Minibinder variants against a Roadblock/LAMTOR2 domain protein

The starting design is a 68-residue helical minibinder that lays its first and third helices against a Roadblock/LAMTOR2 domain-containing protein from Methanoregulaceae. Every structure and effect here comes from computational prediction, and none has been confirmed by experiment.

Target sequence: MLKEKIKGYIERIKRIEGILDCALISRDGIMLGKSWEGEFNEPWLAAMCATLFASAESTSAILKLQPPDAVSIMIREKTIMVLGAGEKLLIVAIIGNAGTAAPGIPQLEGLAREIGGSF

Starting design: SPEEEDAYMLRVFKILFRAEAEAIRYLKPSPEVSRIVDEFFRDLDRAETANEAVAARRKFRRALRALQ

In silico complex, binder last:
């Protein structure tokens, strides 16, 4: 049931316009589900994304600002976006060449809030 | 090689995870947080693979969350 719920959310994220692939991870660095079919080191990716986001939170705190909603890694034709999804989870999304201007970003942000409220 | 990749990632994780934990200790100082960070650093020192460092971080984050 938890796995089915996670799988359902992964499928909904993947259907958002501009999303090439996605993952749902815990802030503890646990891979909960992914849309990729290829092989990669899931524990390493999950841990790296989680510590990256935690460091962004620390950066905001040093500046006396509110926690970040998202961190974006912008590369030539893609953006890797790590979004907060409540207090326990993160979404990792690979976004096509429109990057942070992609038309699906508001929908992704709304789904992140829904996911966070559900866990 | 797989061994070289693992050694590289273990070294990277030890650096990044220590920095994360030090920032947390600095920003939210308490005896409970310090004890949790110290245990984490011992776990990192004992880690012999990248996955062991990852597991140590998972334990560390769970302990921090339990304080809330």
């Amino acid at each position: 049931m938890l796995k089915e719920k996670i799988k359902g959310y992964i499928e909904r994220i993947k259907r958002i316009e501009g999303i090439l692939d996605c993952a749902l991870i815990s802030r503890d660095g646990i891979m909960l589900g992914k849309s990729w079919e290829g092989e990669f080191n899931e524990p390493w990716l999950a841990a790296m994304c989680a510590t990256l986001f935690a460091s962004a939170e620390s950066t905001s705190a040093i500046l006396k600002l509110q926690p970040p909603d998202a961190v974006s890694i912008m590369i030539r034709e893609k953006t890797i976006m790590v979004l907060g999804a409540g207090e326990k989870l993160l979404i990792v999304a690979i976004i096509g060449n429109a990057g942070t201007a992609a038309p699906g970003i508001p929908q992704l942000e709304g789904l992140a809030r829904e996911i966070g409220g559900s866990f | 090689s797989p061994e070289e990749e693992d050694a590289y990632m273990l070294r990277v994780f030890k650096i990044l995870f220590r920095a994360e934990a030090e920032a947390i200790r600095y920003l939210k100082p308490s005896p409970e947080v310090s004890r949790i960070v110290d245990e984490f650093f011992r776990d990192l020192d004992r880690a012999e693979t990248a996955n062991e460092a990852v597991a140590a971080r998972r334990k560390f984050r769970r302990a921090l969350r339990a304080l809330q």

On binder helix 1, Met9, Phe13 and Leu16 cover the target's helical Trp44 and Met48. Phe17 and Glu20 meet target Thr51, and Leu27 reaches target Ser58 and Ala61. Binder helix 3 runs from target Trp44 toward a loop, where the binder's Arg57, Arg61, Arg62 and Arg65 gather around target Arg27 and Asp28.

Variant 1. Glu5Asp and Arg57Glu. Glu5 grazes target Trp44, while Arg57 hydrogen-bonds to the backbone of target Arg27 and lies across Ala50 and Thr51. The predicted outcome is a large loss of binding. No reliable complex emerges. Glutamate cannot donate arginine's hydrogen bond and brings negative charge toward target Asp28, a plausible cause, though Asp5 may contribute.

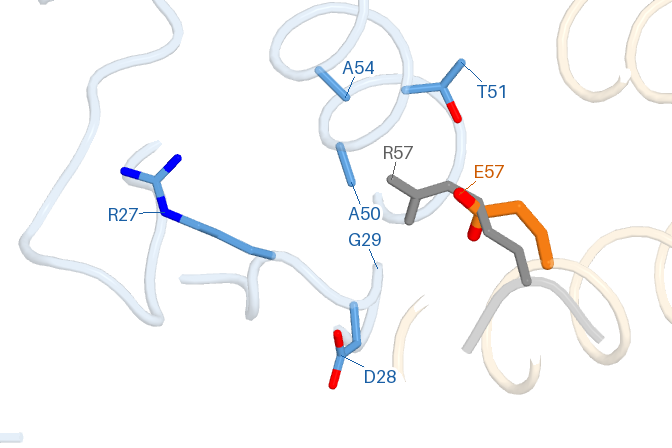
Arg57Glu near target Arg27, Asp28 and Thr51, with the old side chain gray, the new one orange and target residues blue. Throughout, dashed lines are the polar contacts of just the one model drawn; the text goes by what most predictions agree on, which may be fewer bonds.

Variant 2. Val33Ile, Asn51Asp and Ala63Lys. Only Asn51 has a lasting contact, a hydrogen bond to target Trp44. With these mutations, predicted affinity holds about level. Asp51 keeps the bond, presumably because either side chain can accept from the indole NH, and the other two stay clear of the target. The mutations are not kept.

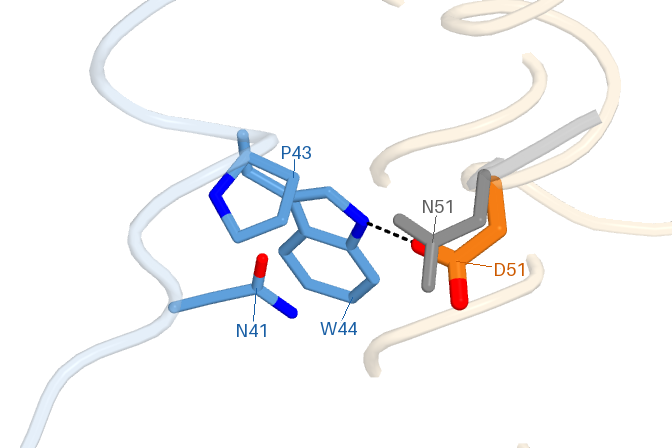
Asn51Asp beside target Asn41, Pro43 and Trp44.

Variant 3. Val54Leu, Arg57Leu and Arg65Tyr, all on helix 3. Val54 rests against target Ala47, Arg57 bonds to the target loop's backbone, and Arg65 forms a salt bridge with target Asp28. The flag here is a large predicted affinity loss. The binder's placement becomes uncertain. Removing both arginines probably weakens its hold on the loop, and Leu54 cannot be judged separately.

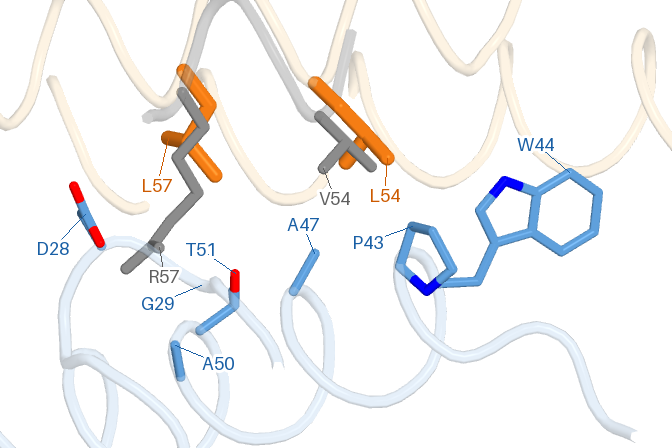
Arg57Leu and Val54Leu with target Asp28, Trp44, Ala47 and Thr51.

Variant 4. Ala50Asp and Arg61Lys. The binder's Ala50 sits against target Trp44, and Arg61 against target Asp28. The computed outcome is a steep loss of binding, with no dependable docking. Lysine preserves the charge at 61, so suspicion falls more on pressing a carboxylate against the tryptophan ring, though neither mutation is tested alone.

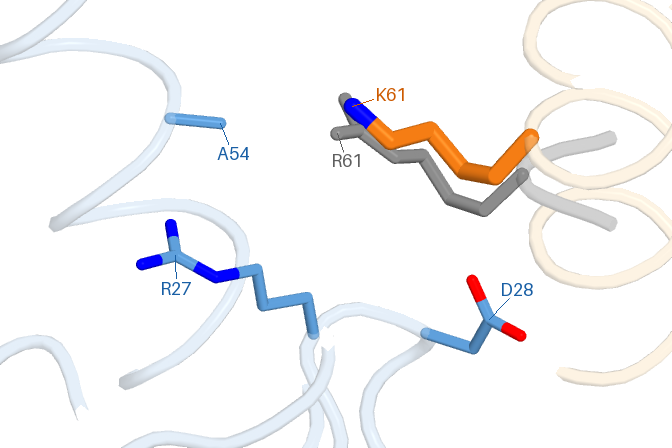
Arg61Lys near target Arg27, Asp28 and Ala54.

Variant 5. Glu20Lys and Leu27Pro, on helix 1. Glu20 hydrogen-bonds to target Thr51 and touches Ala54, while Leu27 covers target Ser58 and Ala61. As a result of the pair, predicted affinity decreases sharply. The complex is too uncertain to read contacts from. Lysine cannot accept a hydrogen bond as glutamate does, and proline may distort the helix end while giving up leucine's reach.

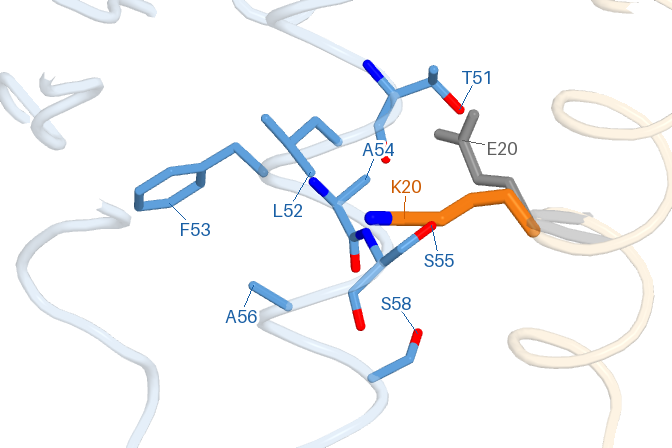
Glu20Lys near target Thr51, Ala54 and Ser55, with the variant overlaid on the earlier design's pose.

Variant 6. Arg58His, Arg61Glu and Arg62Gly. Arg58 leans on Ile30 in a target strand, Arg61 touches target Asp28, and Arg62 pairs with that aspartate's charge. These are flagged for a large predicted affinity loss. No trustworthy arrangement is found. Replacing three positive charges and adding an acid near Asp28 probably turns attraction into repulsion, and glycine may loosen the helix.

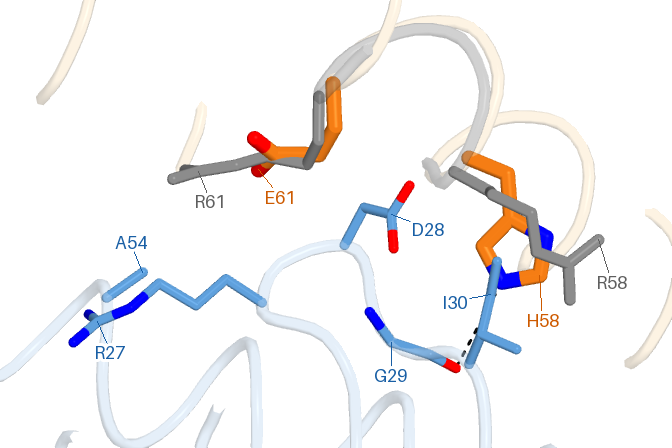
Arg58His and Arg61Glu facing target Asp28, Gly29 and Ile30.

Variant 7. Arg61Asn and Arg62Val replace, respectively, a packing contact and a salt bridge with target Asp28. The modelled outcome is a loss of binding. Asn61 hydrogen-bonds to Asp28, Val62 falls out of contact, and binder Asp6 now touches target Trp44. The new contacts may not repay the lost salt bridge, and valine is also a poor helix former.

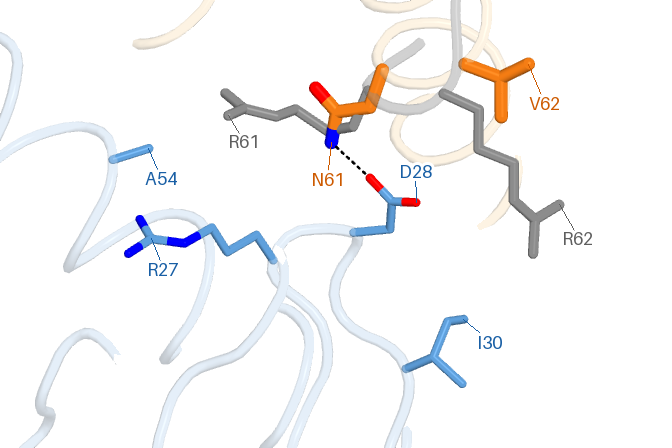
Arg61Asn and Arg62Val near target Arg27, Asp28 and Ile30.

Variant 8. Arg61Ser alone changes a helix 3 residue lying against target Asp28. As a result, predicted affinity increases. Ser61 stays against the aspartate and adds a hydrogen bond. A small hydroxyl seems to fit here better than a long side chain crowded among other arginines. This becomes the working design, in which Arg62 now only brushes Asp28.

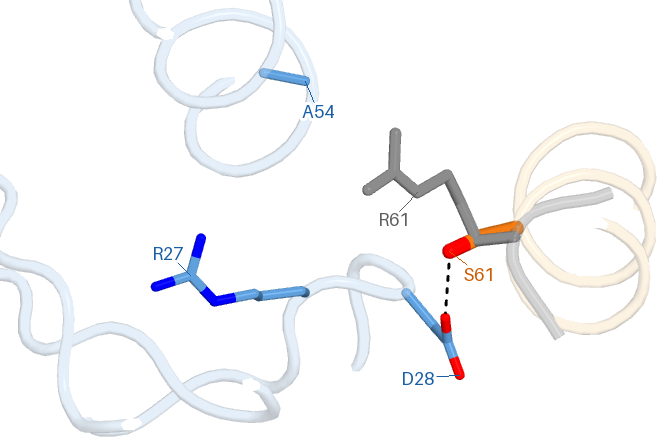
Arg61Ser beside target Arg27, Asp28 and Ala54.

Variant 9. Phe13Met, Leu27Tyr and Arg62Glu. Phe13 covers target Trp44 and Met48, Leu27 meets target Ser58 and Ala61, and Arg62 is at the fringe of target Asp28. The set is flagged for a large predicted affinity loss. Met13 keeps the same partners, Tyr27 trades Ser58 for Ile62 and bonds to its backbone, and binder Val54 gains target Pro43. Glu62, however, sits close to Asp28. That repulsion is a likely cost, perhaps compounded by losing the ring at 13.

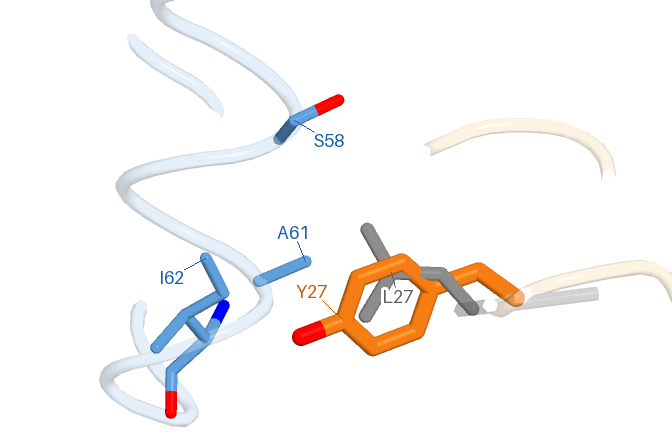
Leu27Tyr with target Ser58, Ala61 and Ile62.

Variant 10. Met9Gln, Val12Ala and Val54Gly. Met9 lies against target Trp44, Val12 skims Met48, and Val54 contacts Ala47. The expected outcome is a loss of binding. Gln9 still meets Trp44, but Ala12 and Gly54 no longer reach the target. Although Phe13 picks up Ala47, the thinner nonpolar cover over this patch probably accounts for the decline.

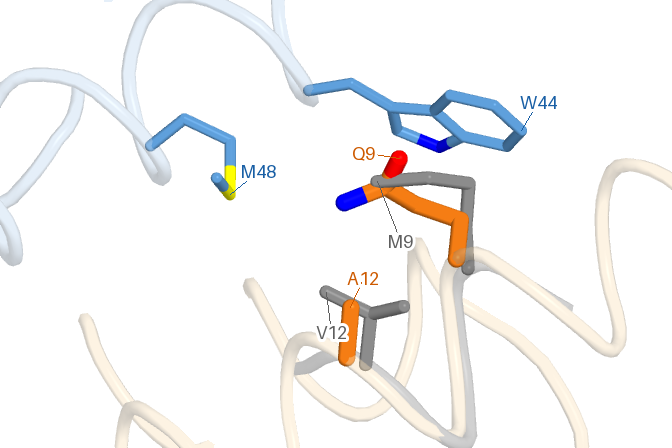
Met9Gln and Val12Ala beside target Trp44 and Met48.

Variant 11. Phe13Val, Arg58Tyr and Arg62His. Phe13 spans target Trp44 and Met48, Arg58 rests on target Ile30, and Arg62 lightly touches target Asp28. With these three, computed affinity decreases greatly, and no credible binding mode remains. Valine is probably too short to fill the phenylalanine's space, while the other two mutations remove positive charge near the loop.

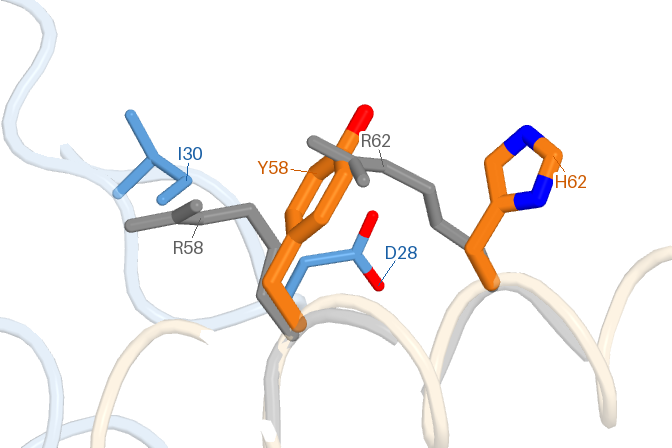
Arg58Tyr and Arg62His near target Asp28 and Ile30.

Variant 12. Ala23Ser and Arg58Gln. Ala23 on helix 1 just reaches target Ser58, and the binder's Arg58 lies against target Ile30. The pair is flagged for a predicted affinity gain. Ser23 hydrogen-bonds to Ser58, and Gln58 retains Ile30. A hydroxyl appears to complete a polar pairing with little added bulk, though the neutral glutamine may also help. Both mutations join Ser61 in the working design.

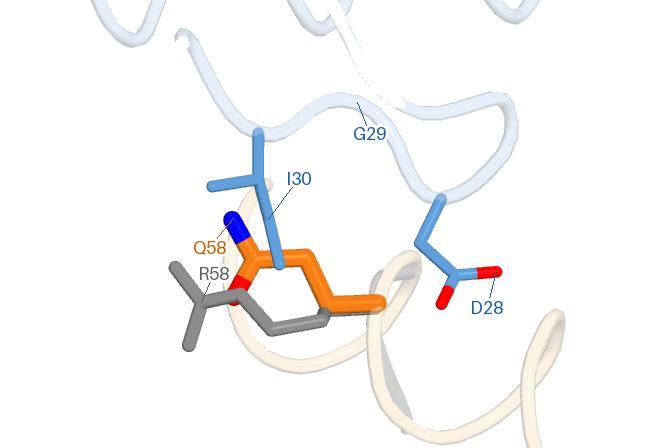
Arg58Gln beside target Asp28, Gly29 and Ile30.

Variant 13. Glu5Asp, Asp6Gly and Glu20Asp. Glu5 and Asp6 are marginal neighbours of target Trp44, while Glu20 bonds to target Thr51 and touches Ala54. The predicted outcome is a large loss of binding. Asp5 settles against Trp44 and Gly6 remains marginal. Asp20 still touches Thr51 but bonds to Ser55 instead. Binder Arg57 switches its bond from the Arg27 backbone to Thr51, and Gln58 bonds to the target's Gly29 backbone. The shorter acid may upset this polar network, although the helix 1 glycine could also matter.

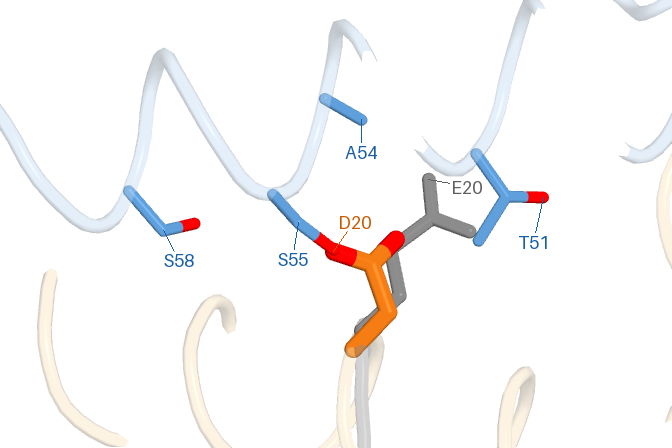
Glu20Asp with target Thr51, Ala54, Ser55 and Ser58.

Variant 14. Phe17Val and Ser23Glu. Phe17 lies over target Thr51, and Ser23 hydrogen-bonds to target Ser58. As a result of these mutations, modelled affinity decreases steeply. The binder has no well-defined position. Valine may leave a gap over Thr51, and glutamate may be too large for a site that accommodates alanine and serine.

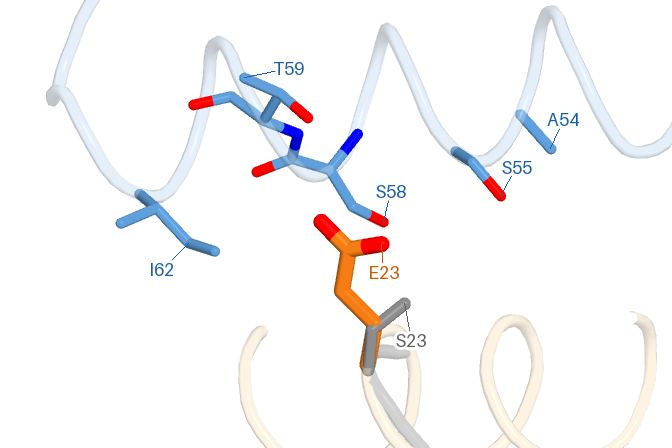
Ser23Glu near target Ser55, Ser58 and Ile62, with the variant superimposed on the earlier design's pose.

Variant 15. Ile15Thr, Ala50Thr and Val54Ile. Ile15 has no regular target partner, the binder's Ala50 touches target Trp44, and Val54 touches target Ala47. The flag is a predicted affinity gain. Thr50 both contacts and hydrogen-bonds to Trp44, while binder Asn51 gives up its bond to that residue. Ile54 spreads across Pro43, Trp44 and Ala47, and Thr15 stays out of the interface. A closer fit around the tryptophan is the likely benefit, though it cannot be assigned to one mutation. All three enter the working design.

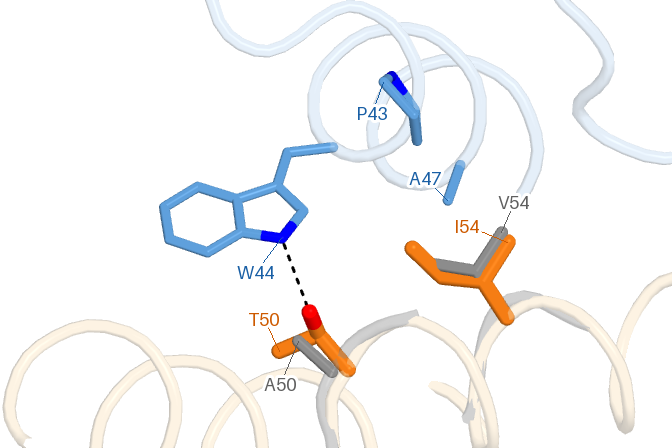
Val54Ile and Ala50Thr with target Pro43, Trp44 and Ala47.

Variant 16. Phe13Gln and Leu16Gln. Phe13 now covers target Trp44, Ala47 and Met48, and Leu16 adjoins Met48. The computed outcome is a large loss of binding. Gln16 keeps Met48, but Gln13 only grazes Trp44 and Met48. Polar amides are probably poor cover for this hydrophobic surface.

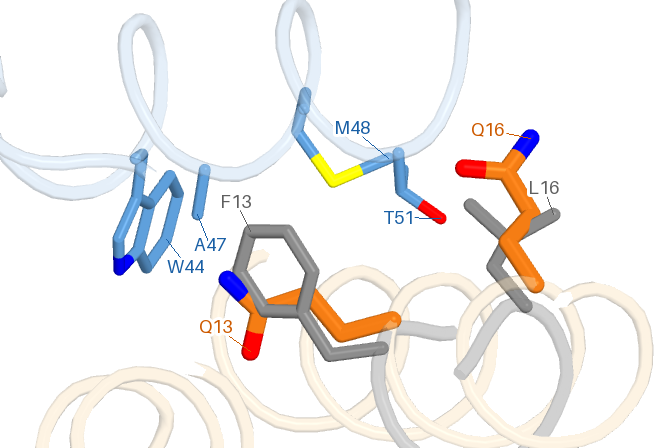
Phe13Gln and Leu16Gln facing target Trp44, Ala47 and Met48.

The best design overall is variant 15, carrying Ile15Thr, Ala23Ser, Ala50Thr, Val54Ile, Arg58Gln and Arg61Ser. Its interface is confidently modelled, and it is predicted to bind far better than the starting design.

Final design: SPEEEDAYMLRVFKTLFRAEAESIRYLKPSPEVSRIVDEFFRDLDRAETTNEAIAARQKFSRALRALQ

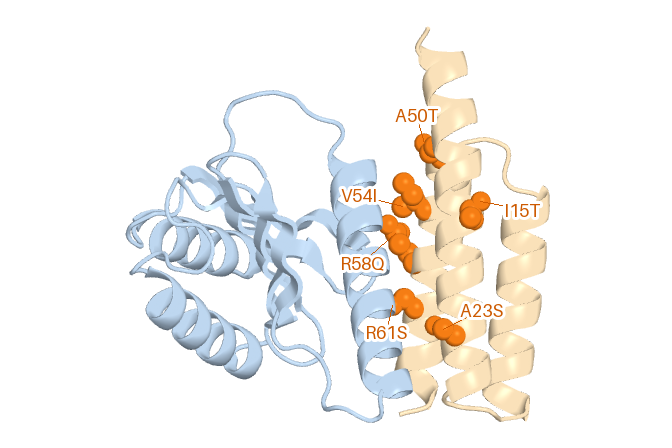
The final complex, with the target pale blue, the binder pale orange and side chains that differ from the start as orange spheres.

The predictions favor close nonpolar cover of the target's Pro43, Trp44, Ala47 and Met48. Binder Met9, Phe13, Leu16 and Ile54 supply it, with Thr50 adding a hydrogen bond to the tryptophan. Along the same target helix, they favor Phe17 and the full reach of Glu20 at Thr51, a small hydroxyl at binder position 23 for Ser58, and Leu27 against Ala61 and Ile62.

At the target's Arg27 and Asp28 loop, the preferred arrangement is Arg57 bonding to the backbone, Ser61 bonding to the aspartate and Arg65 forming a salt bridge, with Gln58 beside target Ile30. The predictions disfavor acids near Asp28, smaller or polar replacements for Phe13, a bulky charged residue at 23, and glycine or proline in the contacting helices. Only Arg61Ser is tested alone, so the other preferences are inferred from mutations made together.